# Tuning a minibinder against a sulfur carrier protein

The target was the molybdopterin synthase sulfur carrier subunit from Gammaproteobacteria.

Target sequence: MIRVLFFAKLRESLGQSEYQAEVAESPLTVAALRECILNARPDWRELLCAPNVIVACNQEVVGLESRVSDGDEVAFYPPVTGG

Starting minibinder, 94 residues: SILDFLAGEELSKKELRRIMKFLIRKMEALGEEKYDDFLFELKGLSLQLQVIPPDNKVAIRNNLRNFINLVGKFGKENPRIVEVLAEVAREVLQ

In silico complex, binder last:
Amino acid sequence: MIRVLFFAKLRESLGQSEYQAEVAESPLTVAALRECILNARPDWRELLCAPNVIVACNQEVVGLESRVSDGDEVAFYPPVTGG
Amino acid sequence: SILDFLAGEELSKKELRRIMKFLIRKMEALGEEKYDDFLFELKGLSLQLQVIPPDNKVAIRNNLRNFINLVGKFGKENPRIVEVLAEVAREVLQ
């Protein structure tokens, strides 16, 4: 299981702060994890795939090609706008 | 108090980030559900800090102020939070 957290407007728009992702293989890329989530919640695609969404693994900002493992905590944060 | 001390300090982004990171780690290690709301809010502040450029001193100080307020809010009912923060600050700011 990977614990997924949503902050700020993502939390508000998705209607929840947390998602427990069951993954078939560990480790996997952030991109693959996102697709696992979207297979279960395809209605979240517009928000999770928005340009400049920030992803962190265990409180460290990472990229889509970064690898994550079972037991990790992966956070999605929307892009910070000027307003 | 540790909160008054931190309010008077000019912390770098790196120092503030280390304090938050170690505080998260230590509070999670206690394993008690009563800290879950505090930890969620603190993780949000930690992420906000990471996207602030290190030369933006105003934004870093605003993040520090929000952090101090968060600890003060939750520390009223959970003084262990304040105790752990004091320990972490001493380790980071030596």
């Amino acid at each position: 299981m990977i614990r997924v957290l949503f902050f700020a407007k993502l939390r508000e728009s998705l209607g929840q702060s947390e998602y427990q992702a069951e993954v078939a293989e560990s480790p996997l890329t952030v991109a693959a994890l996102r697709e696992c989530i979207l297979n279960a919640r395809p209605d979240w695609r517009e928000l999770l795939c928005a340009p400049n969404v920030i992803v962190a693994c265990n409180q460290e900002v990472v990229g889509l090609e970064s690898r994550v493992s079972d037991g990790d905590e992966v956070a999605f944060y929307p892009p910070v706008t000027g307003g | 108090s540790i909160l008054d001390f931190l309010a008077g300090e000019e912390l770098s982004k790196k120092e503030l980030r280390r304090i938050m990171k170690f505080l998260i780690r230590k509070m999670e290690a206690l394993g008690e559900e009563k800290y879950d709301d505090f930890l969620f809010e603190l993780k949000g502040l930690s992420l906000q800090l990471q996207v602030i450029p290190p030369d933006n001193k105003v934004a870093i100080r605003n993040n520090l102020r929000n952090f101090i307020n968060l600890v003060g809010k939750f520390g009223k009912e959970n003084p262990r939070i304040v105790e752990v923060l004091a320990e972490v600050a001493r380790e980071v700011l030596q």

All structures and effects on binding described here came from a structure prediction model, with nothing measured at the bench.

## Around the target's Phe7 and Arg11

Round 1 tried Phe40Val in the binder's third helix, where the phenylalanine lay against the target's Phe7, Arg11 and Ser17. Computed binding went down sharply, and the starting sequence remained the working design. The variant could not be placed on the target with confidence. Valine was probably too short to cover the surface that the ring had reached.

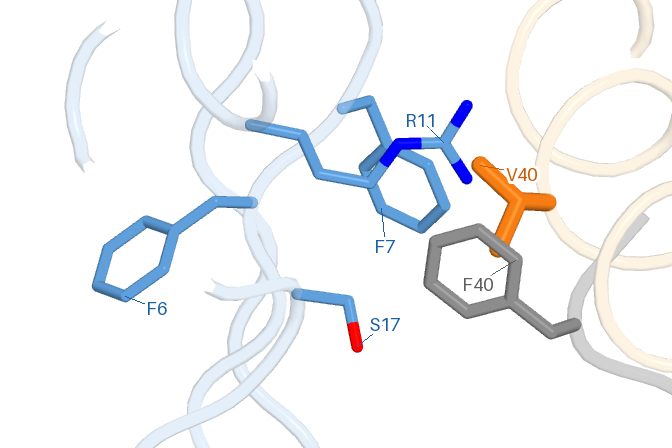
Phe40Val, with the old side chain in gray, the new one in orange, and target residues Phe6, Phe7, Arg11 and Ser17 in blue. Only one of the repeated predictions is pictured each time, with dashes for its possible hydrogen bonds; only those that persist from model to model count as bonds in the text.

Round 2 changed the same ring with Phe40Tyr. Predicted affinity was higher, and this variant became the working design. Tyrosine kept the packing against the target's Phe7, Arg11 and Ser17 and added a hydrogen bond to the backbone of its Phe6. The likely benefit was a hydroxyl that found a partner without disturbing the fit of the ring.

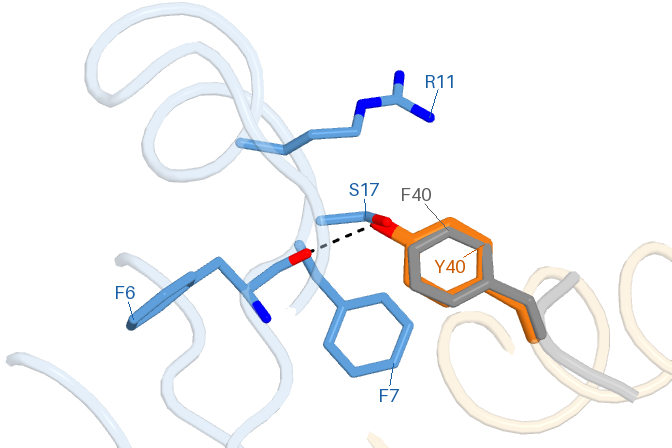
Phe40Tyr beside the target's Phe6, Phe7, Arg11 and Ser17.

Round 3 combined Lys21Leu and Leu47Lys. Lys21, in the binder's second helix, formed a salt bridge with the target's Glu60, while Leu47, in the third, rested on the target's Phe7, Ala56 and Gln59. The pair was predicted to impair binding severely and was dropped. No reliable complex emerged. Losing a salt bridge and pushing a charge into a largely nonpolar patch could both have been costly, but their effects could not be separated.

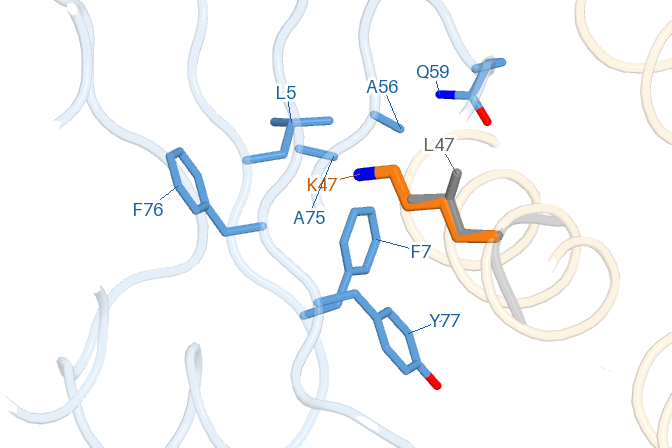
Leu47Lys, with the variant laid onto the earlier design's pose, near target residues including Phe7, Ala56, Gln59 and Tyr77.

In round 4, Glu41Gln removed the charge from a third-helix residue that paired with the target's Arg11. Computed binding stayed about level, so the working design kept Glu41. The glutamine made no lasting contact with the target. This suggested that the salt bridge was worth little, as is common where water competes for both charges.

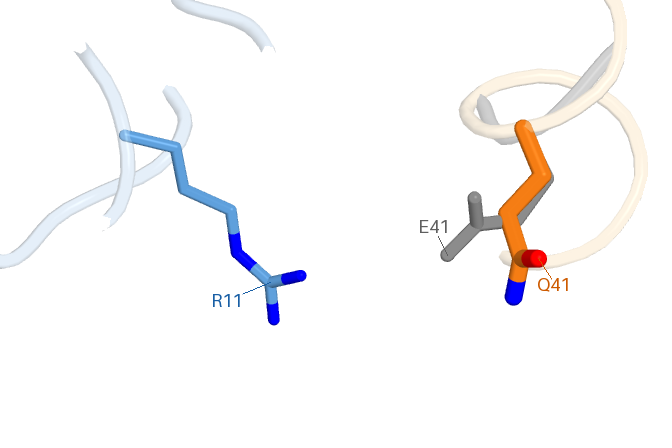
Glu41Gln and the target's Arg11.

Round 5 tested Tyr40Glu, replacing the residue that hydrogen-bonded to the target's Phe6 backbone and covered its Phe7, Arg11 and Ser17. The variant was far inferior by the score, and Tyr40 stayed. The model found no convincing way to dock it. Although glutamate might in principle pair with the target's Arg11, it presumably could not stand in for a broad aromatic face.

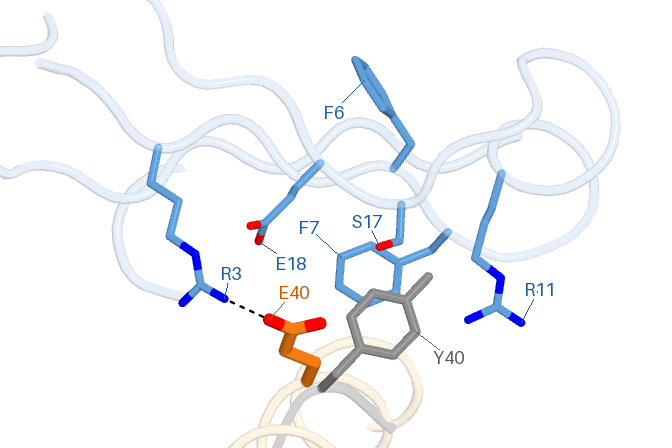
Tyr40Glu among target residues including Phe6, Phe7, Arg11 and Ser17.

## Beside the target's Gln59 and Glu73

Round 6 brought Lys43Ser. This third-helix lysine leaned on the target's Gln59 and Glu73 and formed a salt bridge with the latter, while also lying near the like charge of the target's Arg3. Predicted affinity was much lower, and the mutation was set aside. The binder's placement became uncertain. Serine offered neither the charge nor the long reach of lysine, which probably outweighed any relief from repulsion.

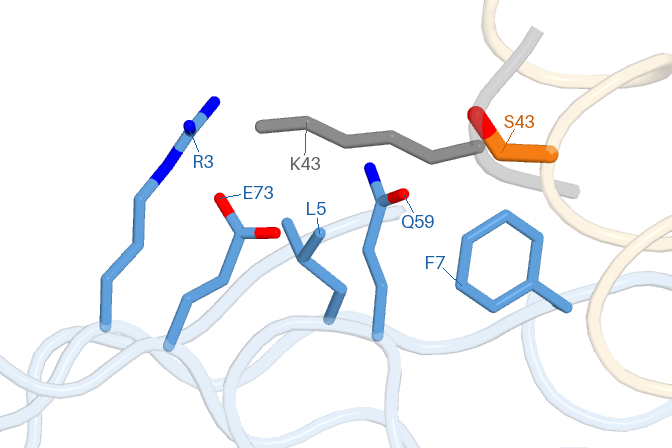
Lys43Ser with the target's Arg3, Leu5, Phe7, Gln59 and Glu73.

Round 7 paired Lys43Thr, at that same salt bridge, with Ile24Leu, at a second-helix residue that touched the target's Gln59. Together they were predicted to diminish binding greatly, and neither was kept. Again there was no trustworthy structure to inspect. Given the serine result, the short threonine was a plausible cause, though Ile24Leu was never tested alone.

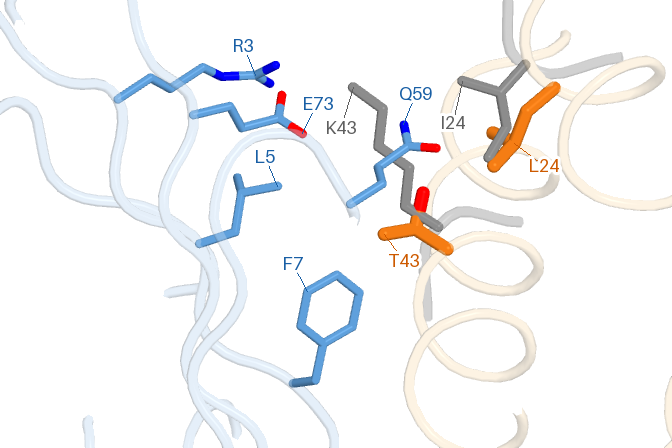
Lys43Thr and Ile24Leu, shown with target residues Arg3, Leu5, Phe7, Gln59 and Glu73.

## The strand surface at the target's Ala56 and Tyr77

Round 8 made the swap Leu47Ile, where leucine sat against the target's Phe7, Ala56 and Gln59. Computed binding went up, and Ile47 joined Tyr40 in the working design. Isoleucine contacted the target's Phe7, Ala56 and Tyr77, while the binder's neighboring Gln48 lost its hydrogen bond to that tyrosine. Isoleucine is the same size as leucine but branches closer to the backbone, a shape that may have suited these strands better.

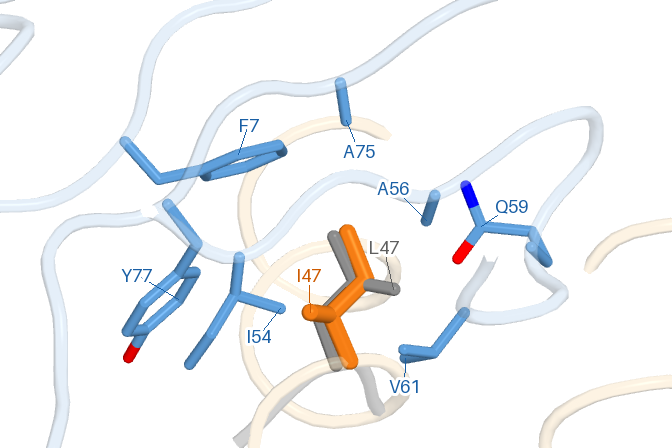
Leu47Ile facing target residues including Phe7, Ala56, Gln59 and Tyr77.

In round 9, Ile47His put an imidazole ring in place of the side chain that met the target's Phe7, Ala56 and Tyr77. By the score it was far inferior, so isoleucine remained. The prediction gave no dependable binding arrangement. Histidine is flat and polar, and its nitrogens probably lacked good partners on this greasy surface.

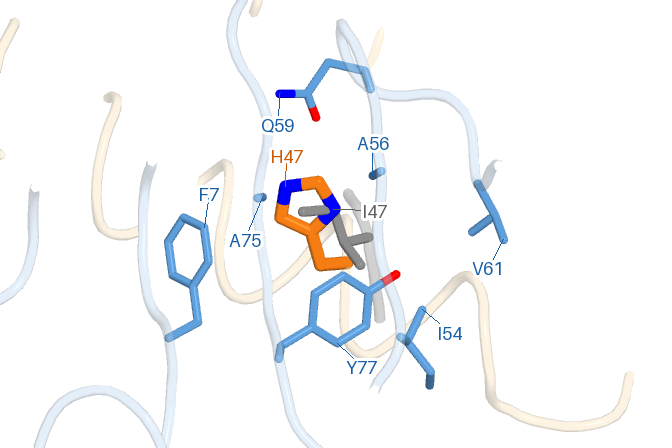
Ile47His near target residues including Phe7, Ile54, Ala56 and Tyr77.

Round 10 introduced Gln48Phe and Asn66Arg. Gln48, in the third helix, by then only grazed the target's Tyr77, and Asn66, in the fourth, had no consistent contact with the target. The combination was predicted to boost binding, and both mutations were carried forward. Phe48 settled against the target's Tyr77 and Val80, whereas Arg66 still had no regular partner there. The added nonpolar packing offered a plausible explanation, but neither mutation was isolated, so the gain belonged to the pair.

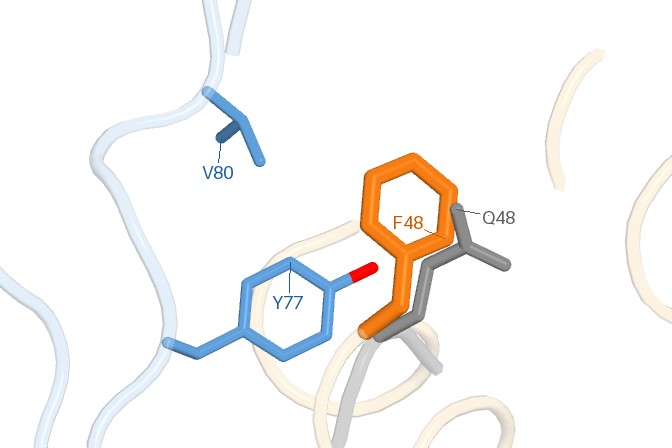
Gln48Phe next to the target's Tyr77 and Val80.

## The target's Gln59 loop and nearby strands

Round 11 tried Gln50Asn. The glutamine reached from the third helix to hydrogen-bond with the backbone of the target's Gln59 and Val61, and it also pressed against that valine. Computed binding dropped steeply, leaving the working design unchanged. Asparagine still touched the valine but made neither hydrogen bond, and the binder's Phe48 lost contact with the target's Tyr77. With one carbon less in the chain, the amide apparently fell short of the loop backbone.

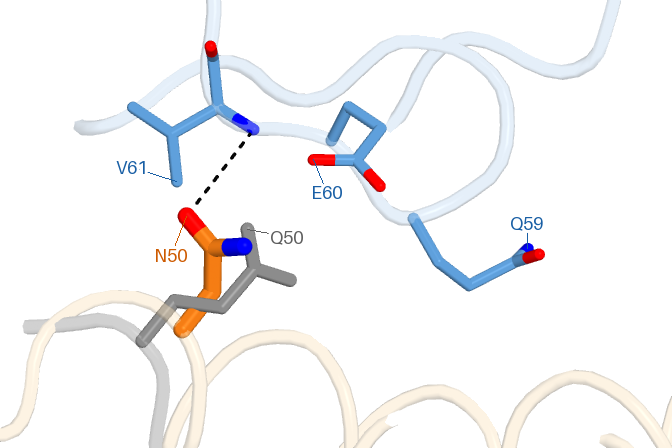
Gln50Asn alongside target residues Gln59, Glu60 and Val61.

Round 12 turned to Lys43Leu. In the working design, the lysine lay along the target's Phe7, Gln59 and Glu73, with its charge paired to Glu73 and close to Arg3. Predicted affinity was lower, and lysine was retained. Leucine preserved the packing with the target's Phe7 and Gln59 but gave up Glu73 entirely. The setback was milder than with serine, albeit in a different background, which suggested that both the hydrocarbon stem and the charged tip of lysine contributed.

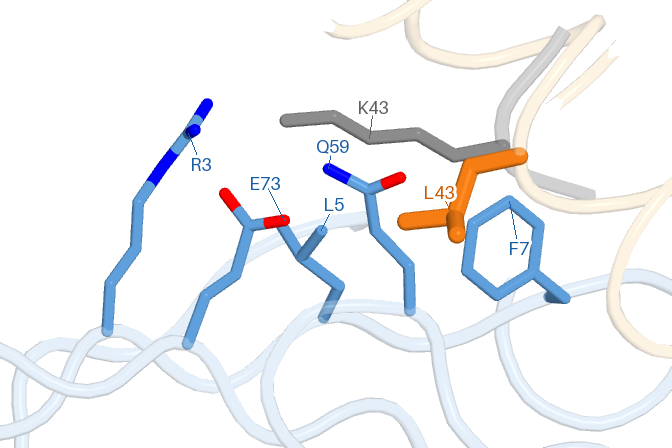
Lys43Leu amid the target's Arg3, Leu5, Phe7, Gln59 and Glu73.

In round 13, Tyr40Trp enlarged the side chain that bonded to the target's Phe6 backbone and rested on its Phe7, Arg11 and Ser17. This was predicted to impair binding heavily and was not adopted. Tryptophan touched the target's Leu5, Phe7 and Ser17, without the hydrogen bond or the Arg11 contact. The binder's Ile24 and Lys43 also lost their packing against the target's Gln59 and Glu73, respectively. The bulkier ring may have nudged the binder out of its seat.

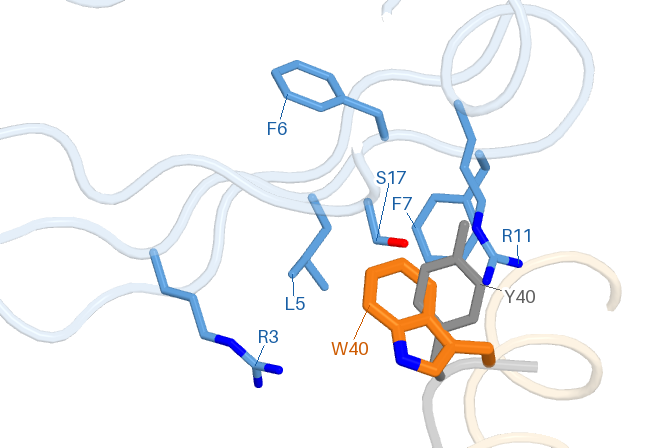
Tyr40Trp with target residues including Leu5, Phe6, Phe7, Arg11 and Ser17.

Round 14 tested Gln50Val, at the residue that held the backbone of the target's Gln59 and Val61. Predicted affinity was far lower, so Gln50 stayed. The new side chain kept a contact with the target's Val61 but could form no hydrogen bonds. Elsewhere, the binder's Arg17 gained a hydrogen bond to the target's Gln59 backbone, and the binder's Lys43 came away from the target's Phe7. As with asparagine, the loss of glutamine's hydrogen bonds was the likely cost.

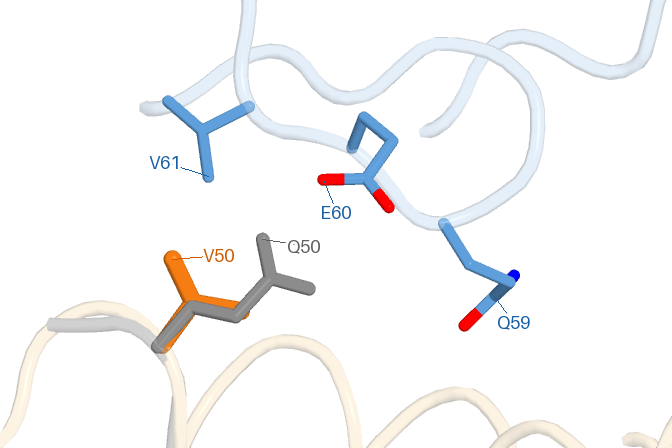
Gln50Val beside the target's Gln59, Glu60 and Val61.

## Between the target's Phe7 and Tyr77

Round 15 applied Ile47Leu, restoring the starting residue where isoleucine contacted the target's Phe7, Ala56 and Tyr77. The variant was far inferior by the score, and Ile47 was kept. Leucine touched the very same residues, so the contacts did not explain the result. The direction agreed with round 8, but the gap was larger, perhaps because shape mattered more once Phe48 and Arg66 were present.

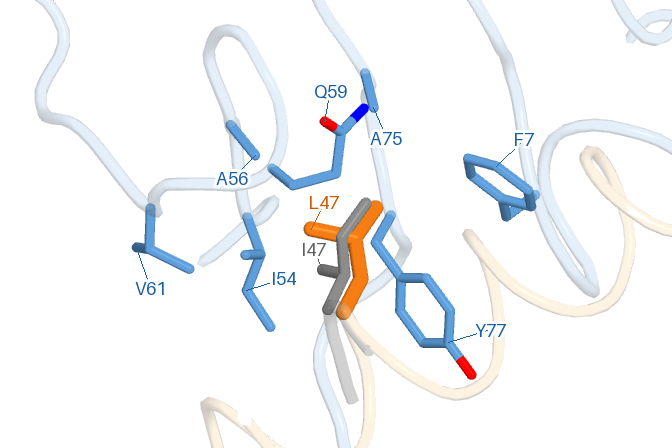
Ile47Leu against target residues including Phe7, Ala56 and Tyr77.

In round 16, Ile47Ala left a methyl group in place of the side chain that spanned the target's Phe7, Ala56 and Tyr77. Computed binding went down a long way, and the mutation was rejected. The model could not settle on a bound position. Alanine is nonpolar and favors helices, but it was probably too small to fill the space.

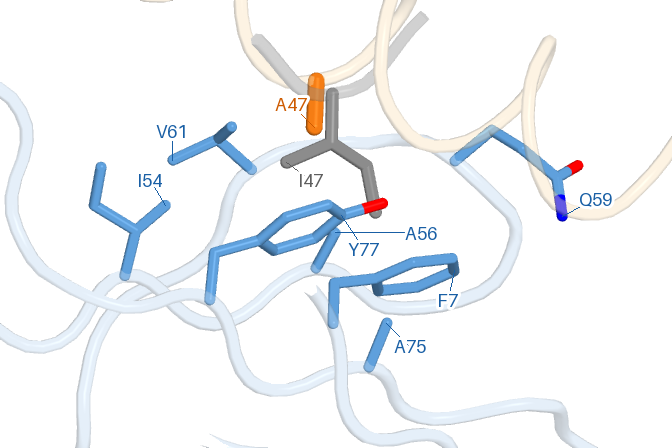
Ile47Ala with target residues including Phe7, Ile54, Ala56 and Tyr77.

## The interface as a whole

The best design carried Phe40Tyr, Leu47Ile, Gln48Phe and Asn66Arg. It was far superior to the start by the score, and its interface was predicted with confidence.

Final sequence: SILDFLAGEELSKKELRRIMKFLIRKMEALGEEKYDDFLYELKGLSIFLQVIPPDNKVAIRNNLRRFINLVGKFGKENPRIVEVLAEVAREVLQ

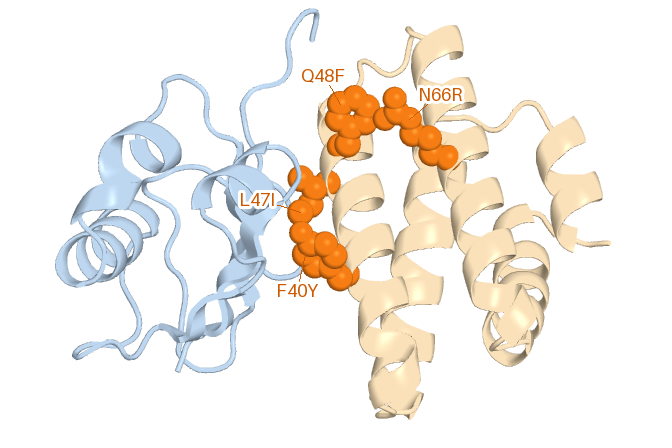
The whole final complex, with the target in pale blue, the binder in pale orange and the side chains that differ from the start as orange spheres.

The predictions favored a binder whose third helix laid closely fitted side chains across the target's strands. At binder position 40, that meant tyrosine, with a ring for the target's Phe7 and a hydroxyl for its Phe6 backbone. Position 47 preferred isoleucine, even over leucine. Position 43 called for a long, positive side chain to reach the target's Glu73, and position 50 for an amide long enough to bond with the target's loop backbone.

The favored design also had Phe48 over the target's Tyr77 and Val80, though this was tested only alongside Arg66. It kept salt bridges from Arg17 and Lys21 to the target's Glu60, along with packing from Ile24 and Val51 to the target's Gln59 and Ile54, respectively. None of these was probed alone. The charge at binder position 41 appeared dispensable.

By these predictions, the binder residues to avoid were small, acidic or oversized ones at 40, polar or tiny ones at 47, shorter neutral ones at 43, and shorter substitutes for glutamine at 50. Even close chemical relatives could sharply lower predicted affinity, so length and shape deserved as much care as charge and polarity.